# Mutating a nanobody against a DUF397 protein

The target is a DUF397 domain-containing protein from Spongiactinospora.

Target sequence: MGNNNGRIKVEVSPLGTGRWLRIWEISDPTSAGVHMSRAGFTTWLEAVKEGAFTPEEHYDLLRLNIGDLVAGARTTVVTTPASWKRFVADAEKGHFDEYTART

Starting nanobody, numbered sequentially along the chain: QVQLQESGGGLVAAGGSLRLSCAASGNVDSIEIIGWYRQAPGKERELVASIVSFGNTLYADSVKGRFTISRDNAKNTVYLAMASLKPEDTAVYYCAAMPKDSDDDDVVDPEGYDYWGQGTQVTVSS

Predicted structure:
């Protein structure tokens, strides 16, 4: 992973308990991000790795409409094509596997 | 210990509306998620909607756009506003709560919900 200002970050959410993750674009400092359970993240990450998830295009940006089980998340992660391409590549290399469900 | 009490079920014509209530009492600060499950005859219990302590909401695809979950923290009560009801929505609706100390990462797994209400029947006539 290169050192640039834009990327999609996955972290344990500071909200709730340890079963929640925050996914956000770090170049957007106003973003609350999406808070998603580890189980929901596991399902979504698999879809990303399989090429089954396609971000929505919005002008020159991408919108990730994600949430647990269903597409009912109230917040959308807005990111760039560059951040998304990097995220997918890192996901395929297993960089986010540590965040999957605690089984 | 937490107790959950549902109300607001009944008979309604297709296209109609109902609002279910789930009043929580006892150690309510120990709860992370309150949600609604439903079970139709011969079917498994399924998540309908839930609300998390930090405000996030989840909905089953089958009810998205028709149902709205909300919370009144002053009353420790969660509401399910149901609109555009269909005969397929006919079921017993259960309020359920997942404690903060649950080991279950799957927020839709009913096994992770330690507290359940008695259920309230919703019947939607054609």
């Amino acid at each position: 992973m290169g050192n640039n200002n834009g990327r999609i970050k996955v972290e344990v959410s500071p909200l709730g308990t340890g079963r929640w993750l925050r996914i956000w674009e770090i170049s957007d400092p106003t973003s609350a991000g999406v808070h998603m359970s580890r189980a929901g993240f596991t399902t979504w990450l698999e879809a990303v790795k399989e090429g089954a998830f396609t971000p929505e295009e919005h002008y020159d940006l991408l919108r990730l409409n994600i949430g647990d089980l269903v597409a009912g998340a109230r917040t959308t992660v807005v990111t760039t094509p560059a951040s998304w391409k990097r995220f997918v590549a890192d996901a395929e290399k297993g960089h986010f596997d540590e965040y999957t469900a605690r089984t | 210990q937490v107790q959950l009490q549902e109300s607001g079920g009944g008979l309604v014509a297709a296209g109609g509306s109902l609002r279910l209530s789930c009043a929580a009492s006892g150690n309510v600060d120990s709860i992370e998620i309150i949600g609604w499950y439903r079970q139709a005859p011969g079917k498994e219990r399924e998540l309908v909607a839930s609300i998390v302590s930090f405000g996030n909401t989840l909905y089953a695809d089958s009810v998205k756009g028709r149902f709205t979950i909300s919370r009144d923290n002053a009353k420790n009560t969660v509401y399910l506003a149901m609109a555009s009801l269909k005969p397929e929505d006919t079921a017993v609706y259960y309020c359920a709560a997942m404690p903060k100390d649950s080991d279950d990462d799957d927020v839709v797994d009913p096994e992770g919900y330690d507290y359940w209400g008695q259920g309230t029947q919703v019947t939607v006539s054609s």

Every structure and every verdict on binding here was computed, and none was measured.

## 1. F54Y, S102R and D105G

The first design combined F54Y in the nanobody's CDR2 with S102R and D105G in CDR3. The starting nanobody could not be placed reliably on the target, so the old residues had no known partners.

The design came out behind in the prediction and was dropped. Its placement was also uncertain, leaving no contacts to explain the result.

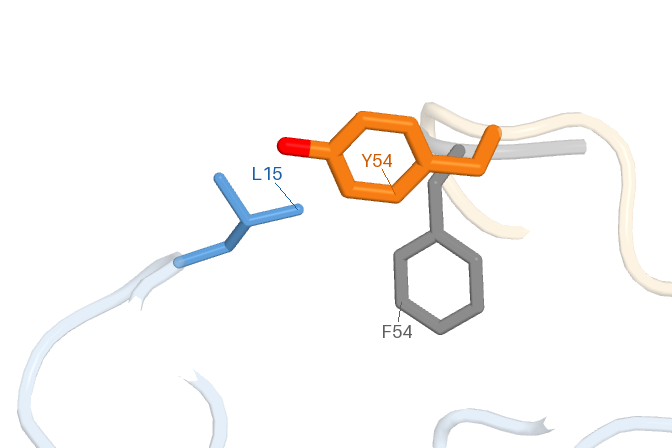
F54Y near target L15, with the old binder laid onto the new pose, the old side chain in gray, the new one in orange and target residues in blue. These views use one predicted model apiece and draw its polar contacts as dashes; some don't hold up in repeat predictions, and the text doesn't count them.

## 2. D104S

D104S removed one negative charge from an acidic stretch of CDR3, where the aspartate had no assignable contacts.

The modelled interface improved, and this became the baseline. The nanobody now had a defined position, with a backbone hydrogen bond linking S104 and target R19. A smaller, uncharged residue may have helped the loop settle, though that bond does not itself require serine.

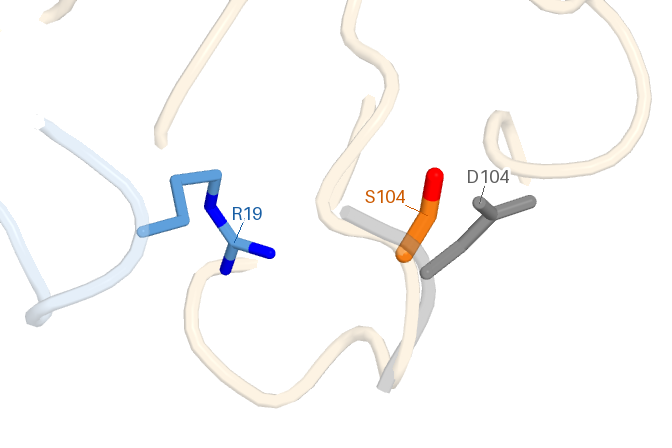
D104S beside target R19.

## 3. S50H, T57L and Y59M

Three CDR2 mutations followed: S50H, T57L and Y59M. S50 had no consistent partner, T57 grazed target A73, and Y59 formed main-chain hydrogen bonds with target G72 and A73.

Together they were predicted to be beneficial, and all were carried forward. M59 rested against target G72, while H50 and L57 made no lasting contact. Flexible methionine may fit this loop of small residues better than a rigid ring, but this design could not separate the mutations' contributions.

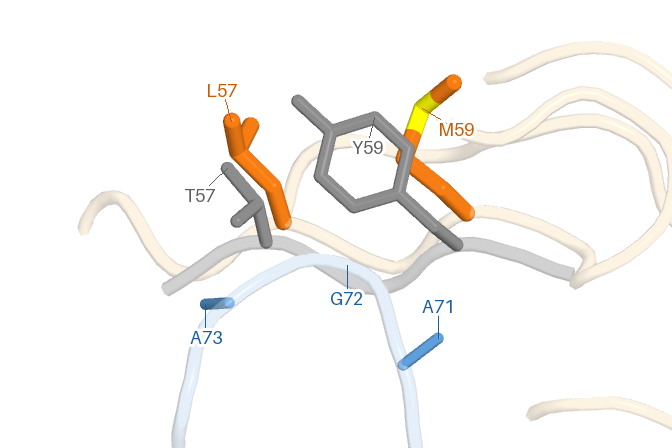
Y59M and T57L near target A71, G72 and A73.

## 4. V52E, L58Q and P99W

This design paired V52E and L58Q in CDR2 with P99W in CDR3. V52 had leaned on target W20, L58 had lain against target D68 and L69, and P99 had brushed target R19.

It fell far behind in the prediction, and the nanobody could no longer be placed with confidence. Burying a charge against the tryptophan is one plausible cause, although either of the other mutations could have been responsible.

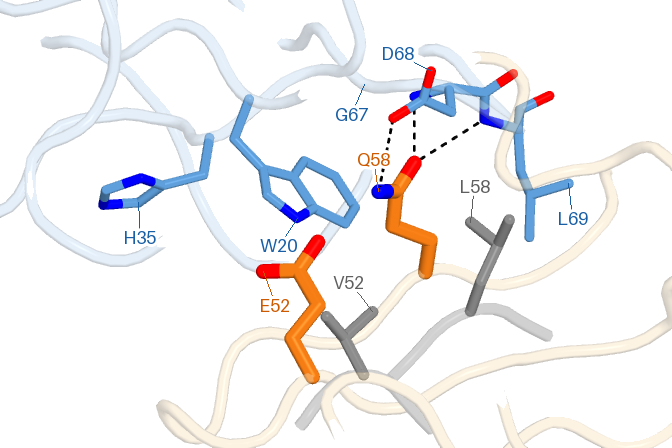
L58Q and V52E with target W20, H35, G67, D68 and L69.

## 5. L58R

L58R put a long, positively charged side chain in place of the CDR2 leucine that sat against target D68 and L69.

The modelled interface deteriorated, so the leucine stayed. R58 formed a salt bridge with target D68, and nanobody N56 reached target V70. However, nanobody V107 lost its contact with D68, and nanobody D105 its backbone hydrogen bond with target S37. The new charge pair apparently did not repay the disturbance to CDR3.

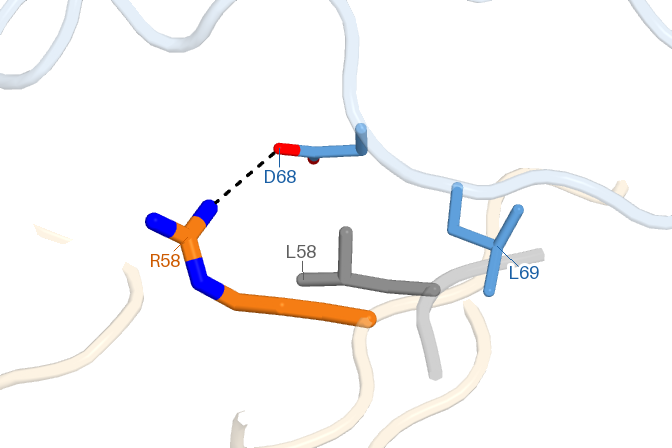
L58R beside target D68 and L69.

## 6. L58G

L58G removed the side chain from the same position, and with it the leucine's packing against target D68 and L69.

The design came out far ahead in the prediction and became the baseline. G58 only skimmed target L69 and A71, but nanobody L47 and H50 now both met L69, and M59 gained a main-chain hydrogen bond with A71. Glycine probably made room for the target loop to lie closer, letting its neighbors do the work.

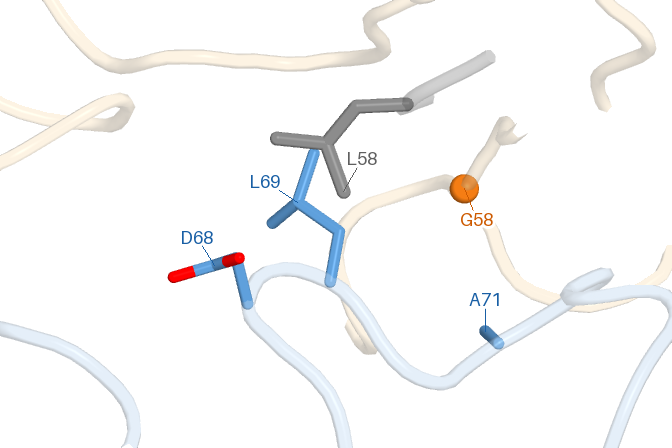
L58G with target D68, L69 and A71.

## 7. D106S

D106S shortened and neutralized a CDR3 aspartate that rested on A39, in a helix of the target.

The mutation was predicted to be deleterious and was set aside. S106 made only glancing contact with target S37 and A39. Nanobody K100 gained a backbone hydrogen bond with target R19, but M98 lost its packing against R19 and V107 against S37. A small rearrangement of CDR3 may have cost more than it gained.

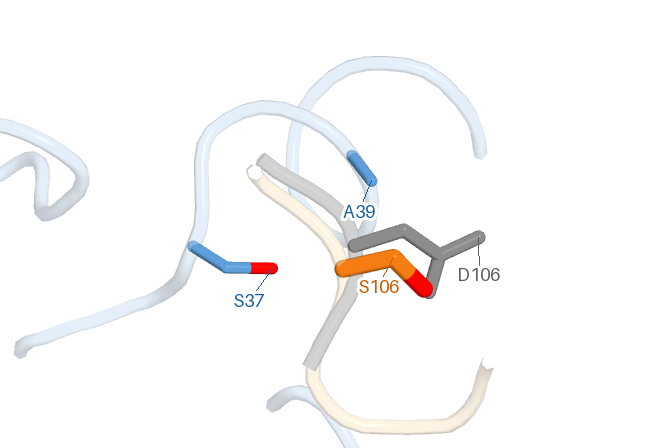
D106S near target S37 and A39.

## 8. G58L, S102R and S104A

Here G58L in CDR2 accompanied S102R and S104A in CDR3. The glycine had lightly touched target L69 and A71, and both serines had backbone hydrogen bonds with target R19.

The modelled interface deteriorated sharply. Both bonds to R19 survived, and nanobody D103 gained a salt bridge with the target's R102. But with L58 against target D68, nanobody H50 lost target L69, M59 lost its packing on target A71, and D105 lost its bond with target S37. Renewed crowding at 58 was the likeliest cause, given the earlier single mutation.

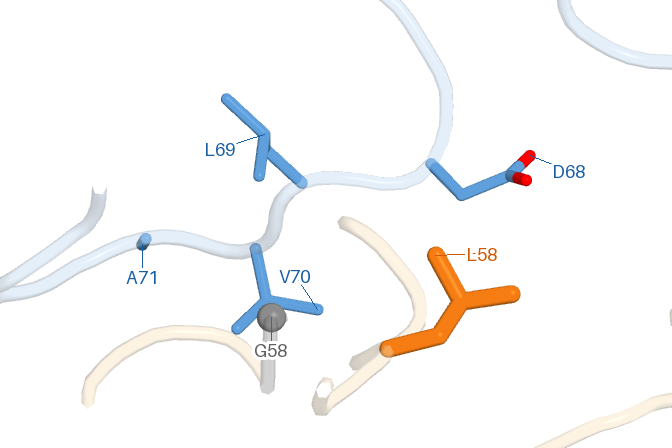
G58L with target D68, L69, V70 and A71.

## 9. D29S, H50S and L57T

D29S in CDR1 was combined with two CDR2 reversions, H50S and L57T. D29 had no regular partner, H50 lay against target L69, and L57 grazed target L69, G72, A73 and R74.

The set was predicted to be strongly deleterious. S50 hydrogen-bonded to the backbone of L69 and touched target V70, T57 stayed peripheral, and nanobody E32 and D105 gained some packing. Yet nanobody M59 lost its hold on target A71, and N56 its bond to target H35, suggesting that CDR2 had shifted unfavorably.

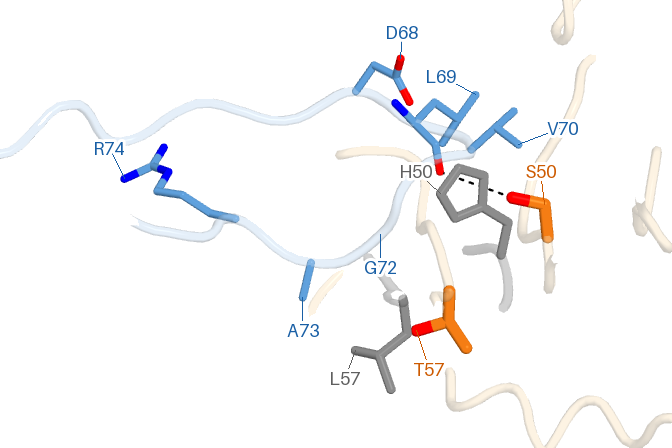
L57T and H50S with target D68, L69, V70, G72, A73 and R74.

## 10. N56Y

N56Y introduced an aromatic ring in CDR2, where the asparagine had hydrogen-bonded to the backbone of target H35.

This design came out behind in the prediction, so N56 remained. Y56 bonded to the backbones of target G33 and H35, lay against H35 and target T75, and also hydrogen-bonded to T75. These richer contacts do not explain the outcome, and they show that touching more of the target need not help.

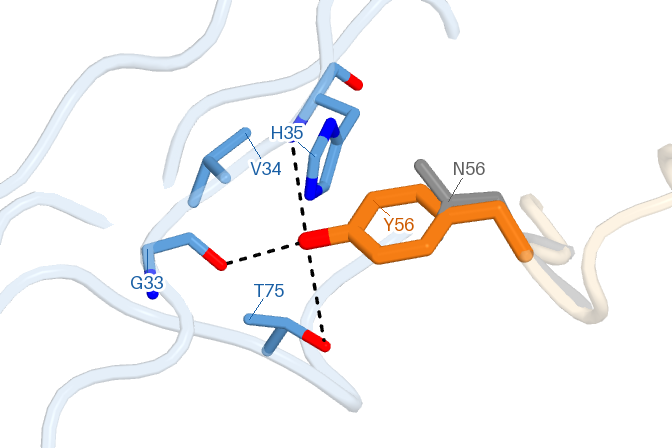
N56Y with target G33, V34, H35 and T75.

## 11. F54L, L57M and V108I

F54L and L57M in CDR2 and V108I in CDR3 each exchanged one hydrophobic residue for another. F54 had nestled among target L15, G16, W20 and H35, L57 had skimmed the target loop from L69 to R74, and V108 had contacted target D68.

The modelled interface deteriorated greatly, and no dependable binding position remained. Leucine may have been unable to replace a flat ring among those partners, though F54L was not tested alone.

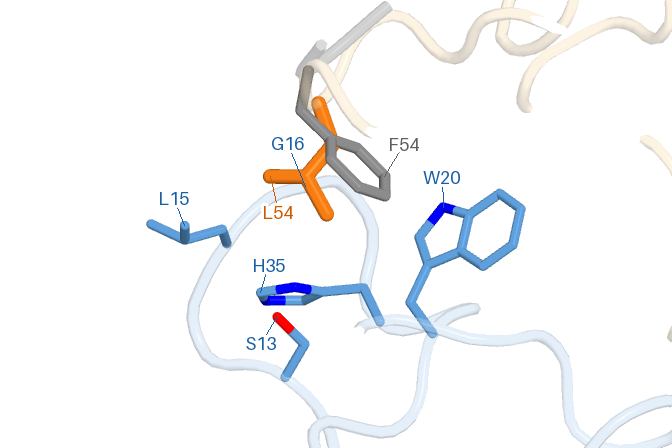
F54L with target S13, L15, G16, W20 and H35.

## 12. H50S, M59Y and S104Y

H50S and M59Y in CDR2 were joined by S104Y in CDR3. H50 had covered target L69, M59 had bonded to target A71 and rested on A71 and G72, and S104 had its backbone bond with target R19.

The design landed far behind in the prediction. Y104 kept that bond, but S50 and Y59 only brushed the target. Nanobody K64, M98 and D105 also lost their packing against target A71, R19 and R38, respectively. Looser contact around L69 and A71 probably contributed.

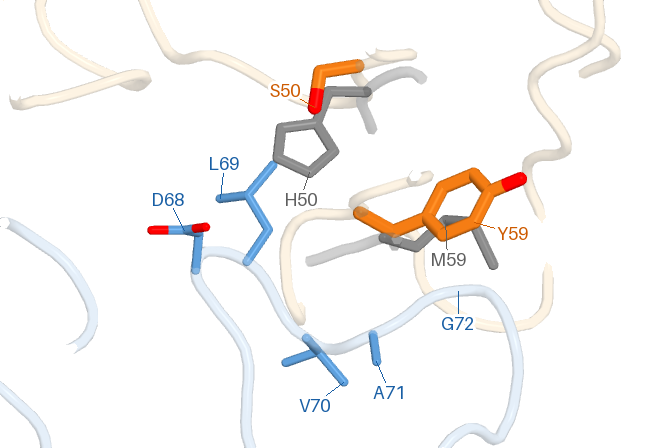
M59Y and H50S with target D68, L69, V70, A71 and G72.

## 13. S53D, D101W and D106S

This design combined S53D in CDR2 with D101W and D106S in CDR3. Neither S53 nor D101 had a persistent contact, while D106 rested on target A39.

It came out ahead in the prediction and became the baseline. D53 and W101 also lacked stable partners, S106 grazed target S37 and A39, and nanobody V107 lost its packing against S37. The contacts do not explain the gain. Since D106S alone had been unfavorable, one or both companions presumably helped indirectly, perhaps through loop shape or charge distribution.

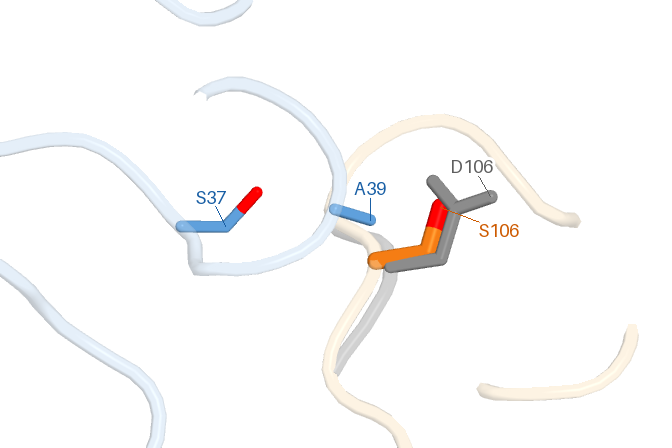
D106S near target S37 and A39.

## 14. M59Y

M59Y on its own restored the original CDR2 tyrosine. The methionine had lain along target A71 and G72, with a main-chain hydrogen bond to A71.

The reversion was predicted to be deleterious, and methionine was kept. Y59 only lightly touched target L69 and G72, and the bond to A71 was gone. In this setting, the ring probably prevented the close approach that backbone pairing needs.

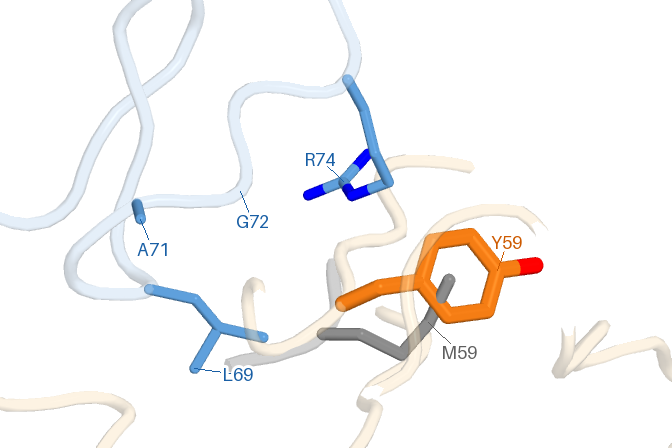
M59Y with target L69, A71, G72 and R74.

## 15. E32D, L57T and S102N

Each CDR received a mutation: E32D, L57T and S102N. E32 had hydrogen-bonded to and lain against target T17 and W20, while forming a salt bridge with target R19. L57 had grazed the loop around target A73, and S102 had a backbone bond with R19.

The modelled interface deteriorated markedly. N102 added a hydrogen bond to R19, and T57 remained marginal. D32 kept the salt bridge and the bond to W20 but lost T17 and the packing, and nanobody N56 lost its bond to target H35. Aspartate's shorter reach may account for part of the decline.

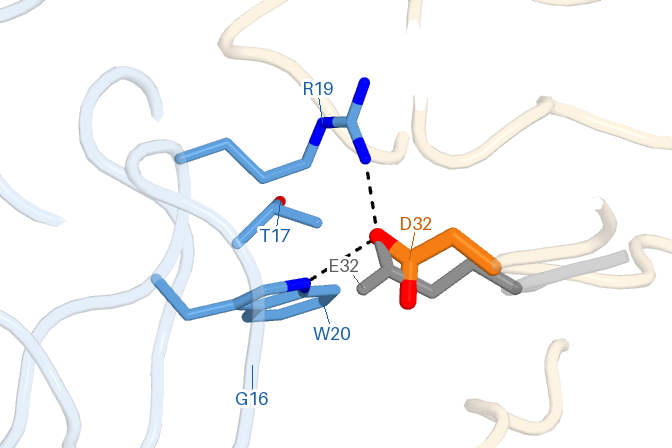
E32D with target G16, T17, R19 and W20.

## 16. G58S

G58S added a small polar side chain in CDR2, where glycine had just brushed target L69, A71 and A73.

The mutation was predicted to be strongly deleterious, so G58 stayed. S58 pressed against L69, while nanobody M59 lost both its bond and its packing with A71, and E32 lost its packing against target W20. Even serine seemed too large here, or the backbone may need a conformation that glycine adopts more easily.

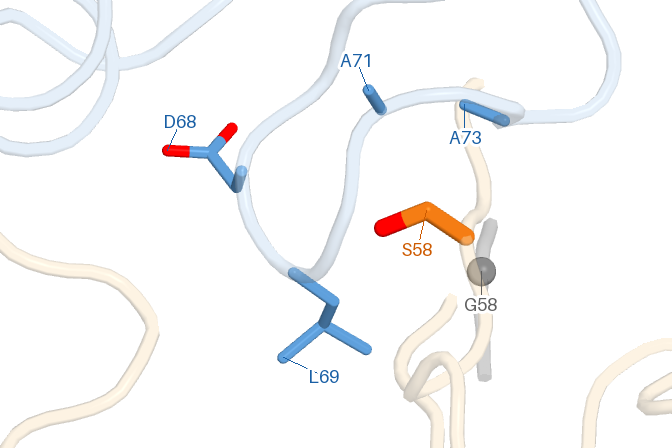
G58S with target D68, L69, A71 and A73.

## 17. L57S, G58S and S106H

L57S and G58S in CDR2 were combined with S106H in CDR3. The old CDR2 residues had skimmed the target loop from L69 to R74, and S106 had grazed target S37 and A39.

This design finished far behind in the prediction. S57 and H106 made only faint contacts, and S58 again met L69. Nanobody V107 and V108 gained packing, but H50 lost L69, E32 lost its bond to the backbone of target T17, and D105 lost its bond with S37. G58S, already costly alone, was the probable main cause.

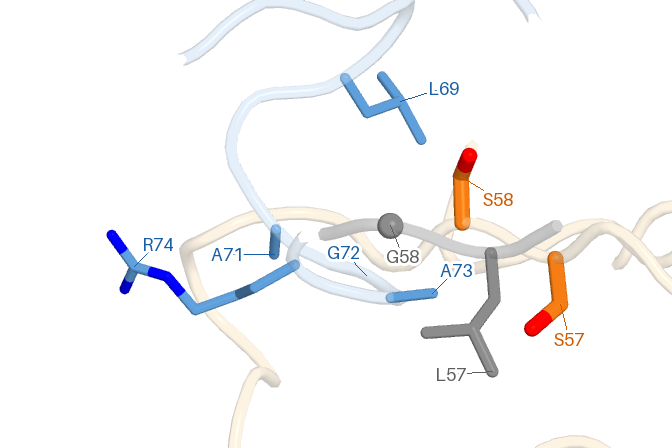
G58S and L57S with target L69, A71, G72, A73 and R74.

## 18. E32Y, S104D and S106T

E32Y in CDR1 was paired with S104D and S106T in CDR3. E32 had engaged target T17, R19 and W20, S104 had a backbone bond with R19, and S106 had lightly touched target S37 and A39.

The modelled interface deteriorated severely, and the nanobody's position became uncertain. Tyrosine could not supply the glutamate's salt bridge, and D104 undid an earlier beneficial mutation. Either or both may have mattered.

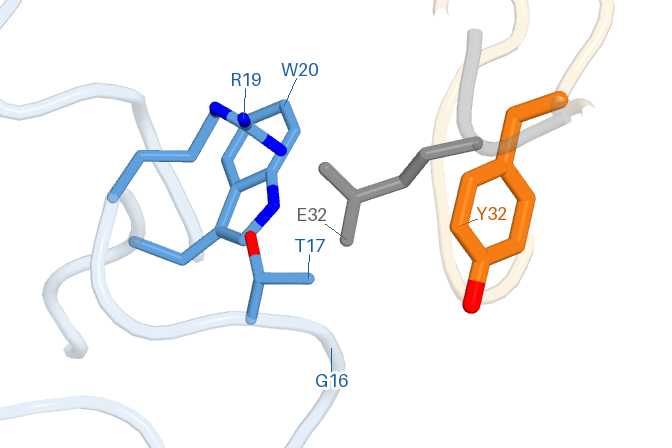
E32Y with target G16, T17, R19 and W20, with the variant laid onto the earlier design's pose.

## The resulting nanobody

Design 13 was the best overall, carrying S50H, S53D, T57L, L58G, Y59M, D101W, D104S and D106S. It came out far ahead of the starting nanobody in the prediction, with a confidently modelled interface.

Final sequence: QVQLQESGGGLVAAGGSLRLSCAASGNVDSIEIIGWYRQAPGKERELVAHIVDFGNLGMADSVKGRFTISRDNAKNTVYLAMASLKPEDTAVYYCAAMPKWSDSDSVVDPEGYDYWGQGTQVTVSS

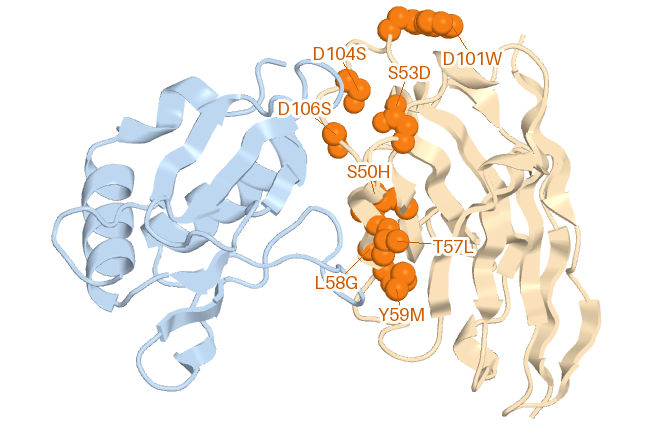
The whole final complex, with the target in pale blue, the binder in pale orange and side chains that differ from the start as orange spheres.

## What the predictions favor against this target

At the target loop from L69 to G72, the predictions favor a close fit. Glycine at nanobody position 58 appears to leave room for L47 and H50 to cover L69, and for a flexible methionine at 59 to pair with the backbone of A71. Single mutations support both G58 and M59.

Around target T17, R19 and W20, the models favor a long acidic side chain at nanobody position 32, hydrophobic I33, V52 and V107 against the tryptophan, and an aromatic F54 between target L15, W20 and H35. These preferences are less certain, because those residues were mutated only in groups or not at all. Nearby, compact N56 bonds to the backbone of H35.

In CDR3, serine is favored over aspartate at 104, and S102 and S104 hold target R19 through backbone bonds. Nanobody D105 reaches target S37, R38 and A39 and supplies a negative charge for the target's R102.

The predictions argue against adding a side chain at 58, placing tyrosine at 56 or 59, or pursuing a new salt bridge or hydrogen bond at the expense of the neighboring fit.